# Substitutions in a minibinder against a bacterial metal-binding protein

Target, a bacterial metal-binding protein: MAKFASPPDRRALLAAGAALLLAGCAQAAPPGRFVLYKTPICACCTAWLTQMEKAGFKATVMEMDDLYPIQARYGITPQLASCHTGVIDGFVFEGHVPPTDVARFLKERPKGLGLTVPGMPLGSPGMEMPGGQRDPFDTLLVLDRTGKTAVFARHRT

Starting binder: GFRERYDEYSRRIVRLARERAEHPDSPAIRRIKAYVNQARQALKIFRRAIEDGSPDAARRAERPLRAQVELAEEGLEAVEQ

The predicted pose of the binder on its target:
């Protein structure tokens, strides 16, 4: 009669290994690639990135002297431009976009190229002022490459 | 109007960049350099809004431009005292 309690055979270990591989393949993928394009010295860009990292977005930073080629590549017209350009999963996030708006966009996936907060509104993420000044601003959904937008979120003071 | 203020901000930024470069490196000087660089970016956005003939966009762009220039000027004055 066969020996009792032989260790699990190598086929059981291989089956467990295959199940672990299948379970690993079924696990949620990590967040998509995030690239931040900014000029070499940009304190507000770095402050924005810090808030994005706190919200769970980890970026590769690409420094360049002129952001126009990247802005143009991702459909950001000059009127929609800011001081830095984030790209996540092929979507553009131009300027001081609140991390909660980025997260909502990536969850909802509305039709469009991404989001922009044109310029550098006082009090927007990364533009916090020493005196606490805050201006109202909108996060805009970039609808197409012609500069057409819709309001994605309103931020009032 | 807006063009006259653009010219004034442009001159102030050039002066700030020149004057802060005359000081030894320090945390205060690095902050001034950051404000000057941010003001340059805000100046480009302000100029574009003026060129596009959008008074609302120009007013929005002017606010951060003025704030960065003033912070740089205040910082430099403090260093020189």
């Amino acid at each position: 009669m066969a020996k009792f309690a032989s260790p699990p055979d190598r086929r059981a270990l291989l089956a467990a290994g295959a199940a672990l591989l299948l379970a690993g393949c079924a696990q949620a993928a990590p967040p998509g690639r995030f690239v931040l394009y900014k000029t070499p010295i940009c304190a507000c860009c770095t402050a924005w990135l810090t808030q994005m990292e706190k919200a769970g977005f980890k970026a590769t930073v690409m420094e360049m002297d002129d952001l126009y080629p990247i802005q143009a590549r991702y459909g950001i017209t000059p009127q929609l431009a800011s001081c830095h350009t984030g790209v996540i999963d092929g979507f553009v996030f131009e300027g001081h976009v609140p991390p909660t708006d980025v997260a909502r966009f990536l969850k909802e996936r509305p039709k469009g190229l991404g989001l922009t907060v044109p310029g550098m509104p006082l009090g927007s993420p990364g533009m916090e002022m020493p005196g606490g000044q805050r201006d109202p601003f909108d996060t805009l959904l970039v609808l197409d490459r012609t500069g057409k937008t819709a309001v994605f979120a309103r931020h009032r003071t | 109007g807006f063009r006259e203020r653009y010219d004034e901000y442009s001159r102030r930024i050039v002066r700030l960049a020149r004057e802060r470069a005359e000081h030894p490196d320090s945390p205060a000087i690095r902050r001034i350099k950051a404000y000057v660089n941010q003001a340059r970016q805000a100046l480009k956005i302000f100029r574009r809004a003026i060129e596009d003939g959008s008074p609302d966009a120009a007013r929005r762009a002017e606010r951060p431009l003025r704030a960065q220039v003033e912070l740089a000027e205040e910082g430099l004055e403090a260093v020189e005292q």

All structures and effects on binding described here were computed, not measured.

## 1. Gln38 to Phe

Replacing Gln38 with Phe in binder helix 2 had a strongly negative predicted effect relative to the starting design, which served as the template. The glutamine had rested against target Cys44 and hydrogen-bonded to its backbone. A phenyl ring cannot form that bond, which may explain why the variant had no reliable bound position.

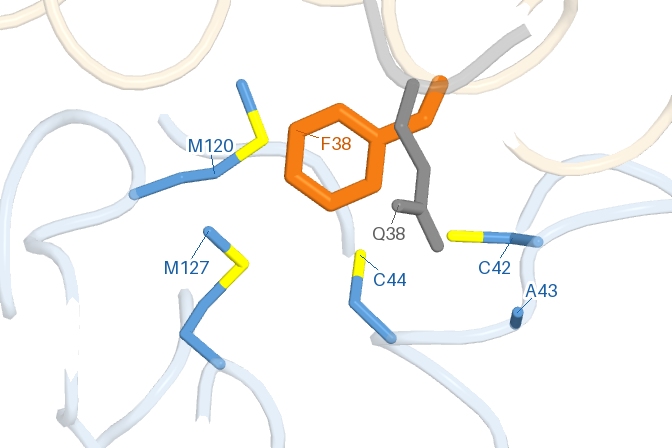
Gln38 to Phe, with the old side chain in gray, the new one in orange, and target residues including Ala43 and Cys44 in blue. Throughout, dashed lines are the polar contacts of just the one model drawn; the discussion ignores those that don't recur across predictions.

## 2. Arg63 to Trp

For Arg63 to Trp, in binder helix 3, the predicted effect was strongly negative. Arginine had formed a salt bridge with Asp135 in a target loop. The variant's placement was uncertain, plausibly because a neutral indole cannot complement that carboxylate's charge.

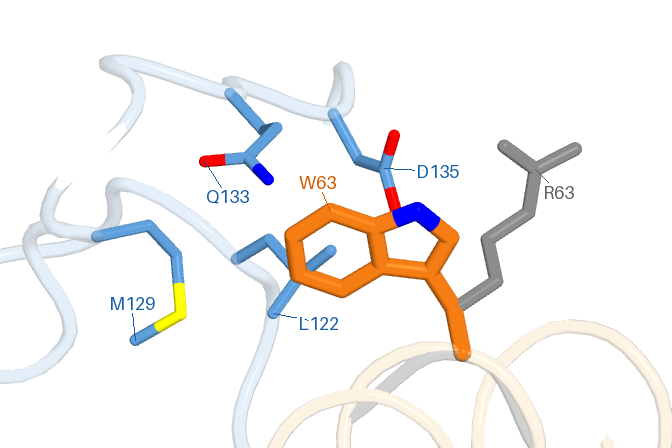
Arg63 to Trp, laid onto the template's pose, with target Leu122, Met129 and Asp135.

## 3. Ala42 to Pro

Changing binder Ala42 to Pro had a negative predicted effect. The alanine had only grazed target Met120, yet no dependable complex emerged without it. Proline lacks the backbone amide hydrogen that a helix uses, so it may have distorted helix 2.

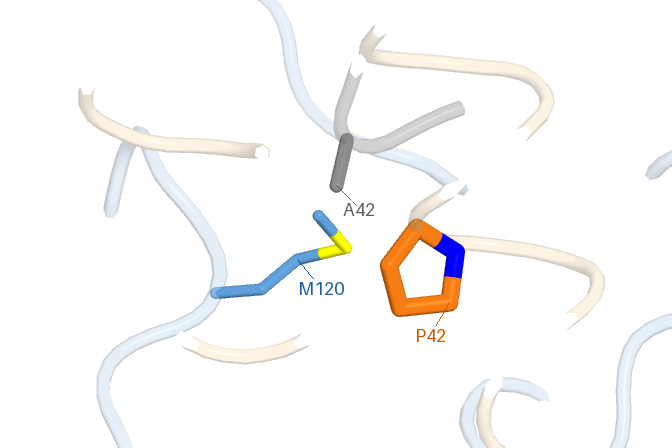
Ala42 to Pro, shown with target Met120.

## 4. Leu71 to Trp

When Leu71 in binder helix 3 became Trp, the predicted effect was negative. Leucine had made a nonpolar contact with Pro130 in a target loop. Tryptophan is also hydrophobic, so the lack of a convincing bound arrangement suggested a problem of size or shape.

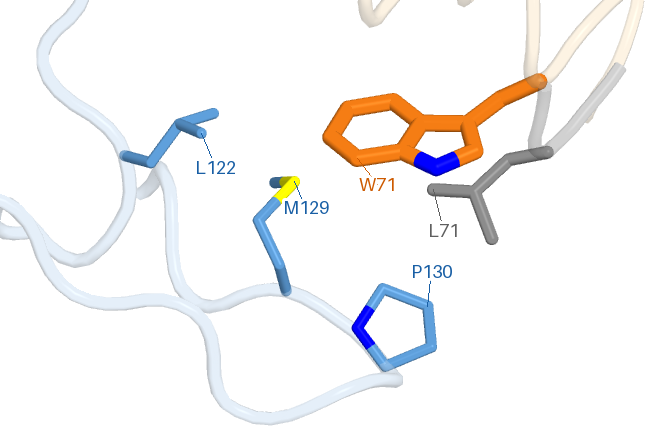
Leu71 to Trp, with target Leu122, Met129 and Pro130.

## 5. Ala67 to Glu

The substitution of binder Ala67 to Glu was strongly negative in the prediction. From helix 3, the alanine had brushed target Leu122 and Met129. The variant could not be placed with confidence, probably because a carboxylate beside these hydrophobic residues would shed water without gaining a charged partner.

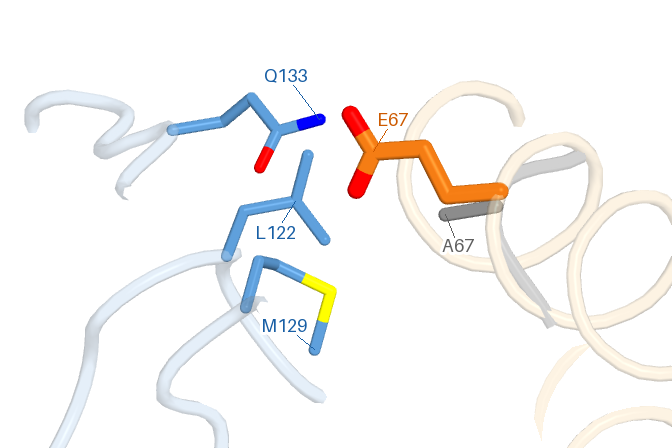
Ala67 to Glu, superimposed on the template's pose, with target Leu122, Met129 and Gln133.

## 6. Asn37 to Trp

Asn37 to Trp, in binder helix 2, produced a large negative predicted effect. Asparagine had made only glancing contact with target Ile41. A larger hydrophobic group might in principle extend such a contact, but no trustworthy complex resulted, perhaps because the indole lacked room.

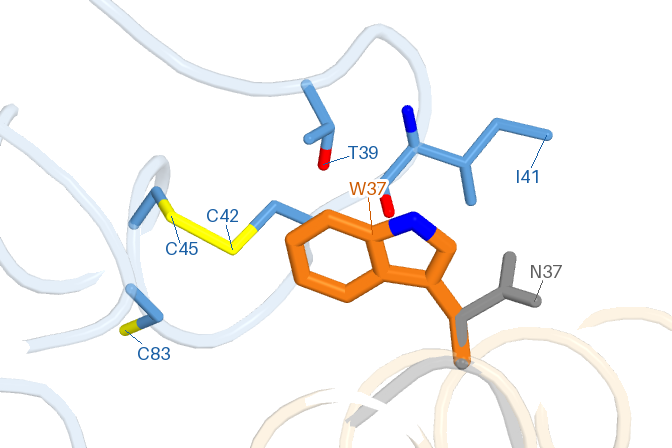
Asn37 to Trp, laid onto the template's pose, with target Thr39, Ile41 and Cys42.

## 7. Ala42 to Gly

With binder Ala42 changed to Gly, the predicted effect was negative, and the binding geometry became uncertain. Glycine removed the methyl group near target Met120 and allowed the backbone more freedom. Like proline, it favors helices less than alanine does, so both results may reflect a less stable helix 2.

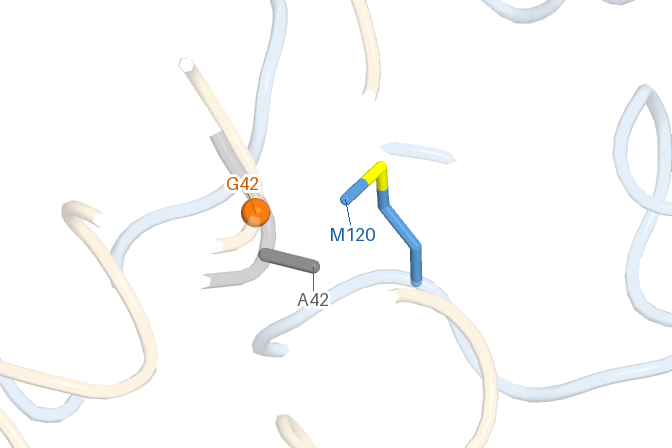
Ala42 to Gly, shown with target Met120.

## 8. Arg48 to Glu

Converting Arg48 to Glu in binder helix 2 had a strongly negative predicted effect. Arginine had lain against Pro78 in a target helix, and the variant found no well-defined position. The shorter glutamate may have lost that packing. No salt bridge had been present, however, so the contacts did not fully explain the size of the loss.

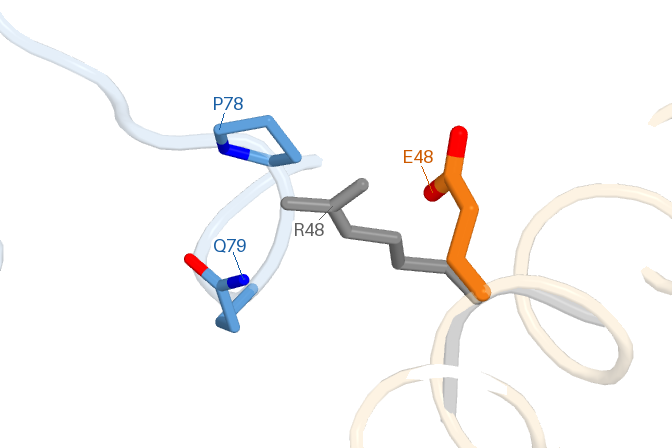
Arg48 to Glu, overlaid on the template's pose, with target Pro78 and Gln79.

## 9. Arg63 to Phe

The predicted effect of binder Arg63 to Phe was strongly negative. Like tryptophan, phenylalanine could not form the salt bridge to target Asp135 and left the complex in doubt. Similar results from rings of different sizes pointed to the lost charge as a likely cause.

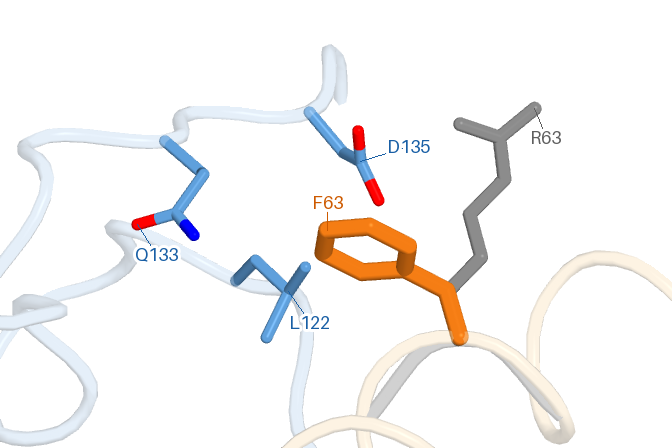
Arg63 to Phe, laid onto the template's pose, with target Leu122, Gln133 and Asp135.

## 10. Ile45 to Glu

Changing Ile45 to Glu in binder helix 2 gave a large negative predicted effect. Isoleucine had sat against target Gly119, where the absence of a side chain lets a partner approach the loop backbone closely. Burying a charge there was probably costly, and the variant had no credible docked structure.

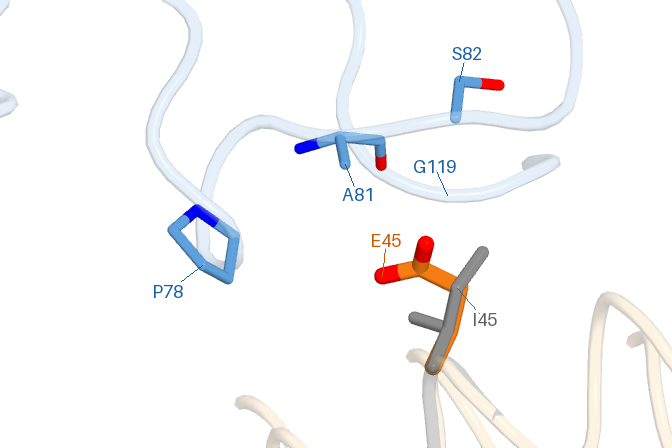
Ile45 to Glu, superimposed on the template's pose, with target Ala81, Ser82 and Gly119.

## 11. Gln38 to Asp

Changing Gln38 to Asp in binder helix 2 had a strongly positive predicted effect. Whereas glutamine had engaged only target Cys44, aspartate packed against both Ala43 and Cys44 and hydrogen-bonded to their backbone. Elsewhere, binder Arg63 gained contact with target Leu122.

Target Ala43 and Cys44 lie at the start of a helix, where free backbone amide groups commonly welcome a negative charge. A short carboxylate probably suited this site better than a longer neutral amide or a phenyl ring. This variant became the template.

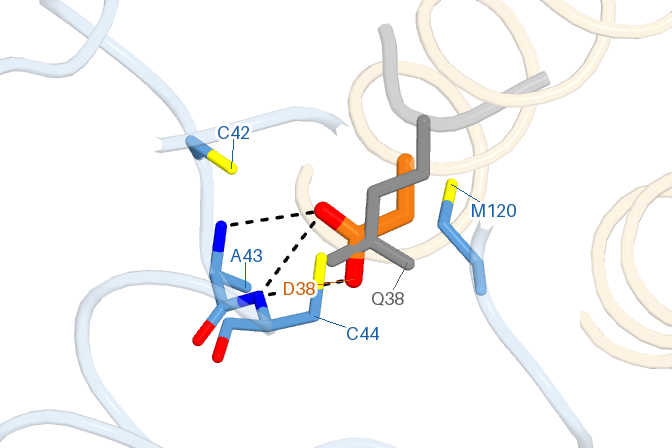
Gln38 to Asp, with target Cys42, Ala43, Cys44 and Met120.

## 12. Leu71 to Lys

On the new template, binder Leu71 to Lys had a negative predicted effect. Leucine's packing against target Pro130 gave way to marginal contact with Met129 and Pro130, although binder Pro64 gained contact with target Leu122. Together with the tryptophan result, this suggested a preference for a medium-sized nonpolar side chain. Leu71 was retained.

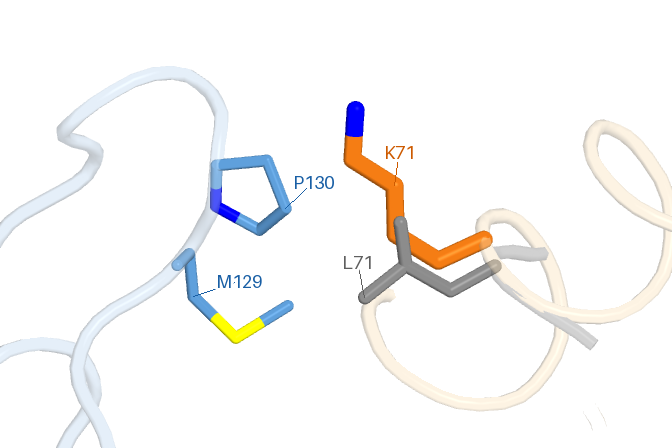
Leu71 to Lys, with target Met129 and Pro130.

## 13. Gln41 to Glu

For Gln41 to Glu, in binder helix 2, the predicted effect was positive. Glutamate preserved the glutamine's contacts with target Cys83 and Met120, added packing against Thr39 and Cys42, and hydrogen-bonded to Thr39. The two side chains are nearly the same size, so the gain may have come from the carboxylate being a stronger acceptor for the threonine hydroxyl. Glu41 joined Asp38 in the template.

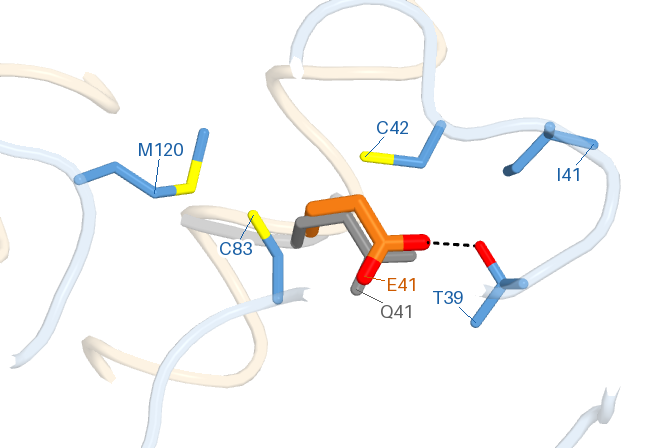
Gln41 to Glu, with target Thr39, Cys42, Cys83 and Met120.

## 14. Ile45 to Leu

Exchanging binder Ile45 for Leu was essentially neutral in the prediction. Both isomers nestled against target Ser82, Gly119 and Met120. Binder Arg48 gained a hydrogen bond to target Gln71, and binder Ala67 settled against target Leu122, while binder Arg63 lost its packing against Leu122 and Asp135. These shifts may have offset one another, and the template kept Ile45.

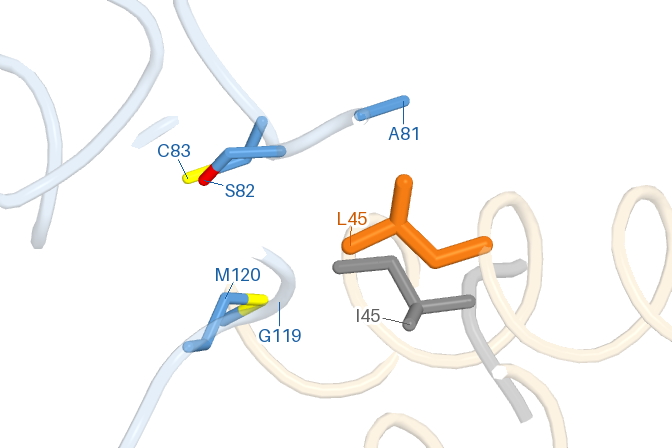
Ile45 to Leu, with target Ser82, Gly119 and Met120.

## 15. Ala42 to Trp

Binder Ala42 to Trp had a strongly negative predicted effect. In this template the alanine fitted directly against target Met120, probably leaving too little space for an indole. No reliable complex was obtained, and alanine stayed, having fared better than proline, glycine and tryptophan.

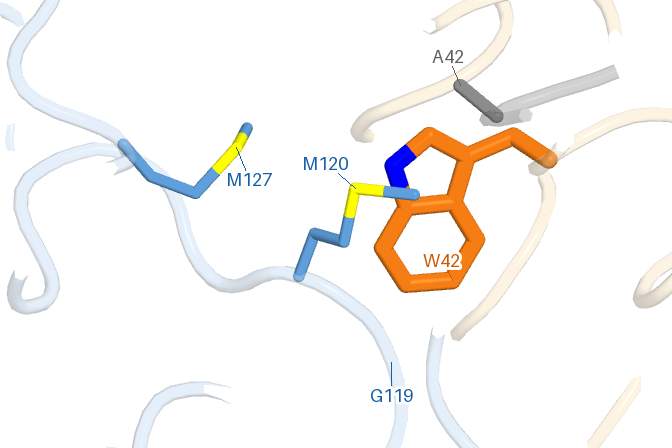
Ala42 to Trp, with target Gly119, Met120 and Met127.

## 16. Asp52 to Gln

The predicted effect of Asp52 to Gln, in binder helix 2, was negligible. Aspartate had hydrogen-bonded to target Gln79, whereas glutamine simply leaned against it. Either the bond contributed little or the packing made up for it. The substitution was not carried forward.

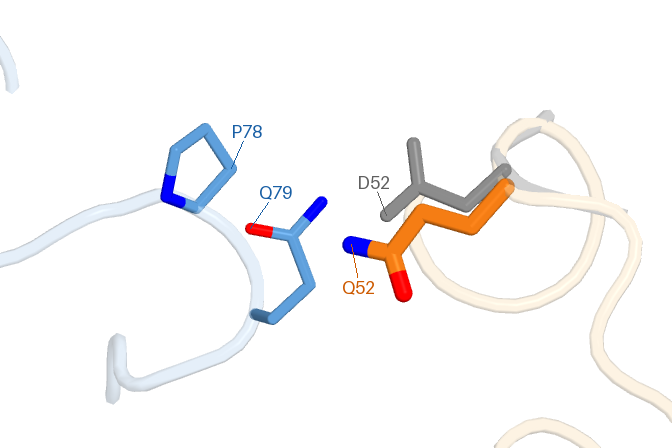
Asp52 to Gln, with target Pro78 and Gln79.

## The resulting design and the target's preferences

The best design combined Gln38 to Asp with Gln41 to Glu. Their joint predicted effect relative to the start was strongly positive, and the interface was modelled with confidence.

Final binder: GFRERYDEYSRRIVRLARERAEHPDSPAIRRIKAYVNDAREALKIFRRAIEDGSPDAARRAERPLRAQVELAEEGLEAVEQ

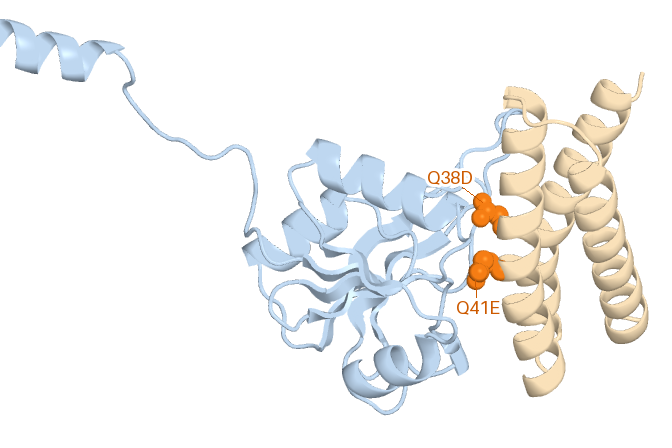
The final complex, with the target in pale blue, the binder in pale orange, and the substituted Asp38 and Glu41 as orange spheres.

The predictions favored a binder whose helix 2 presented acidic side chains at specific sites: Asp38 at the backbone of target Ala43 and Cys44, and Glu41 at target Thr39. Beside these, they favored a small, helix-forming Ala42 against target Met120, and isoleucine or leucine at position 45 against target Ser82, Gly119 and Met120. Arg48 was preferred to glutamate near target Pro78, while position 52 accepted aspartate or glutamine. On helix 3, the preferred residues were a positively charged Arg63 opposite target Asp135 and a nonpolar Leu71 against target Pro130.

In the binder, the predictions argued against glutamate at positions 45, 48 and 67, proline or glycine at 42, and lysine at 71. They also disfavored every aromatic substitution tried, at positions 37, 38, 42, 63 and 71, suggesting that well-placed charges and a close fit mattered more than added bulk.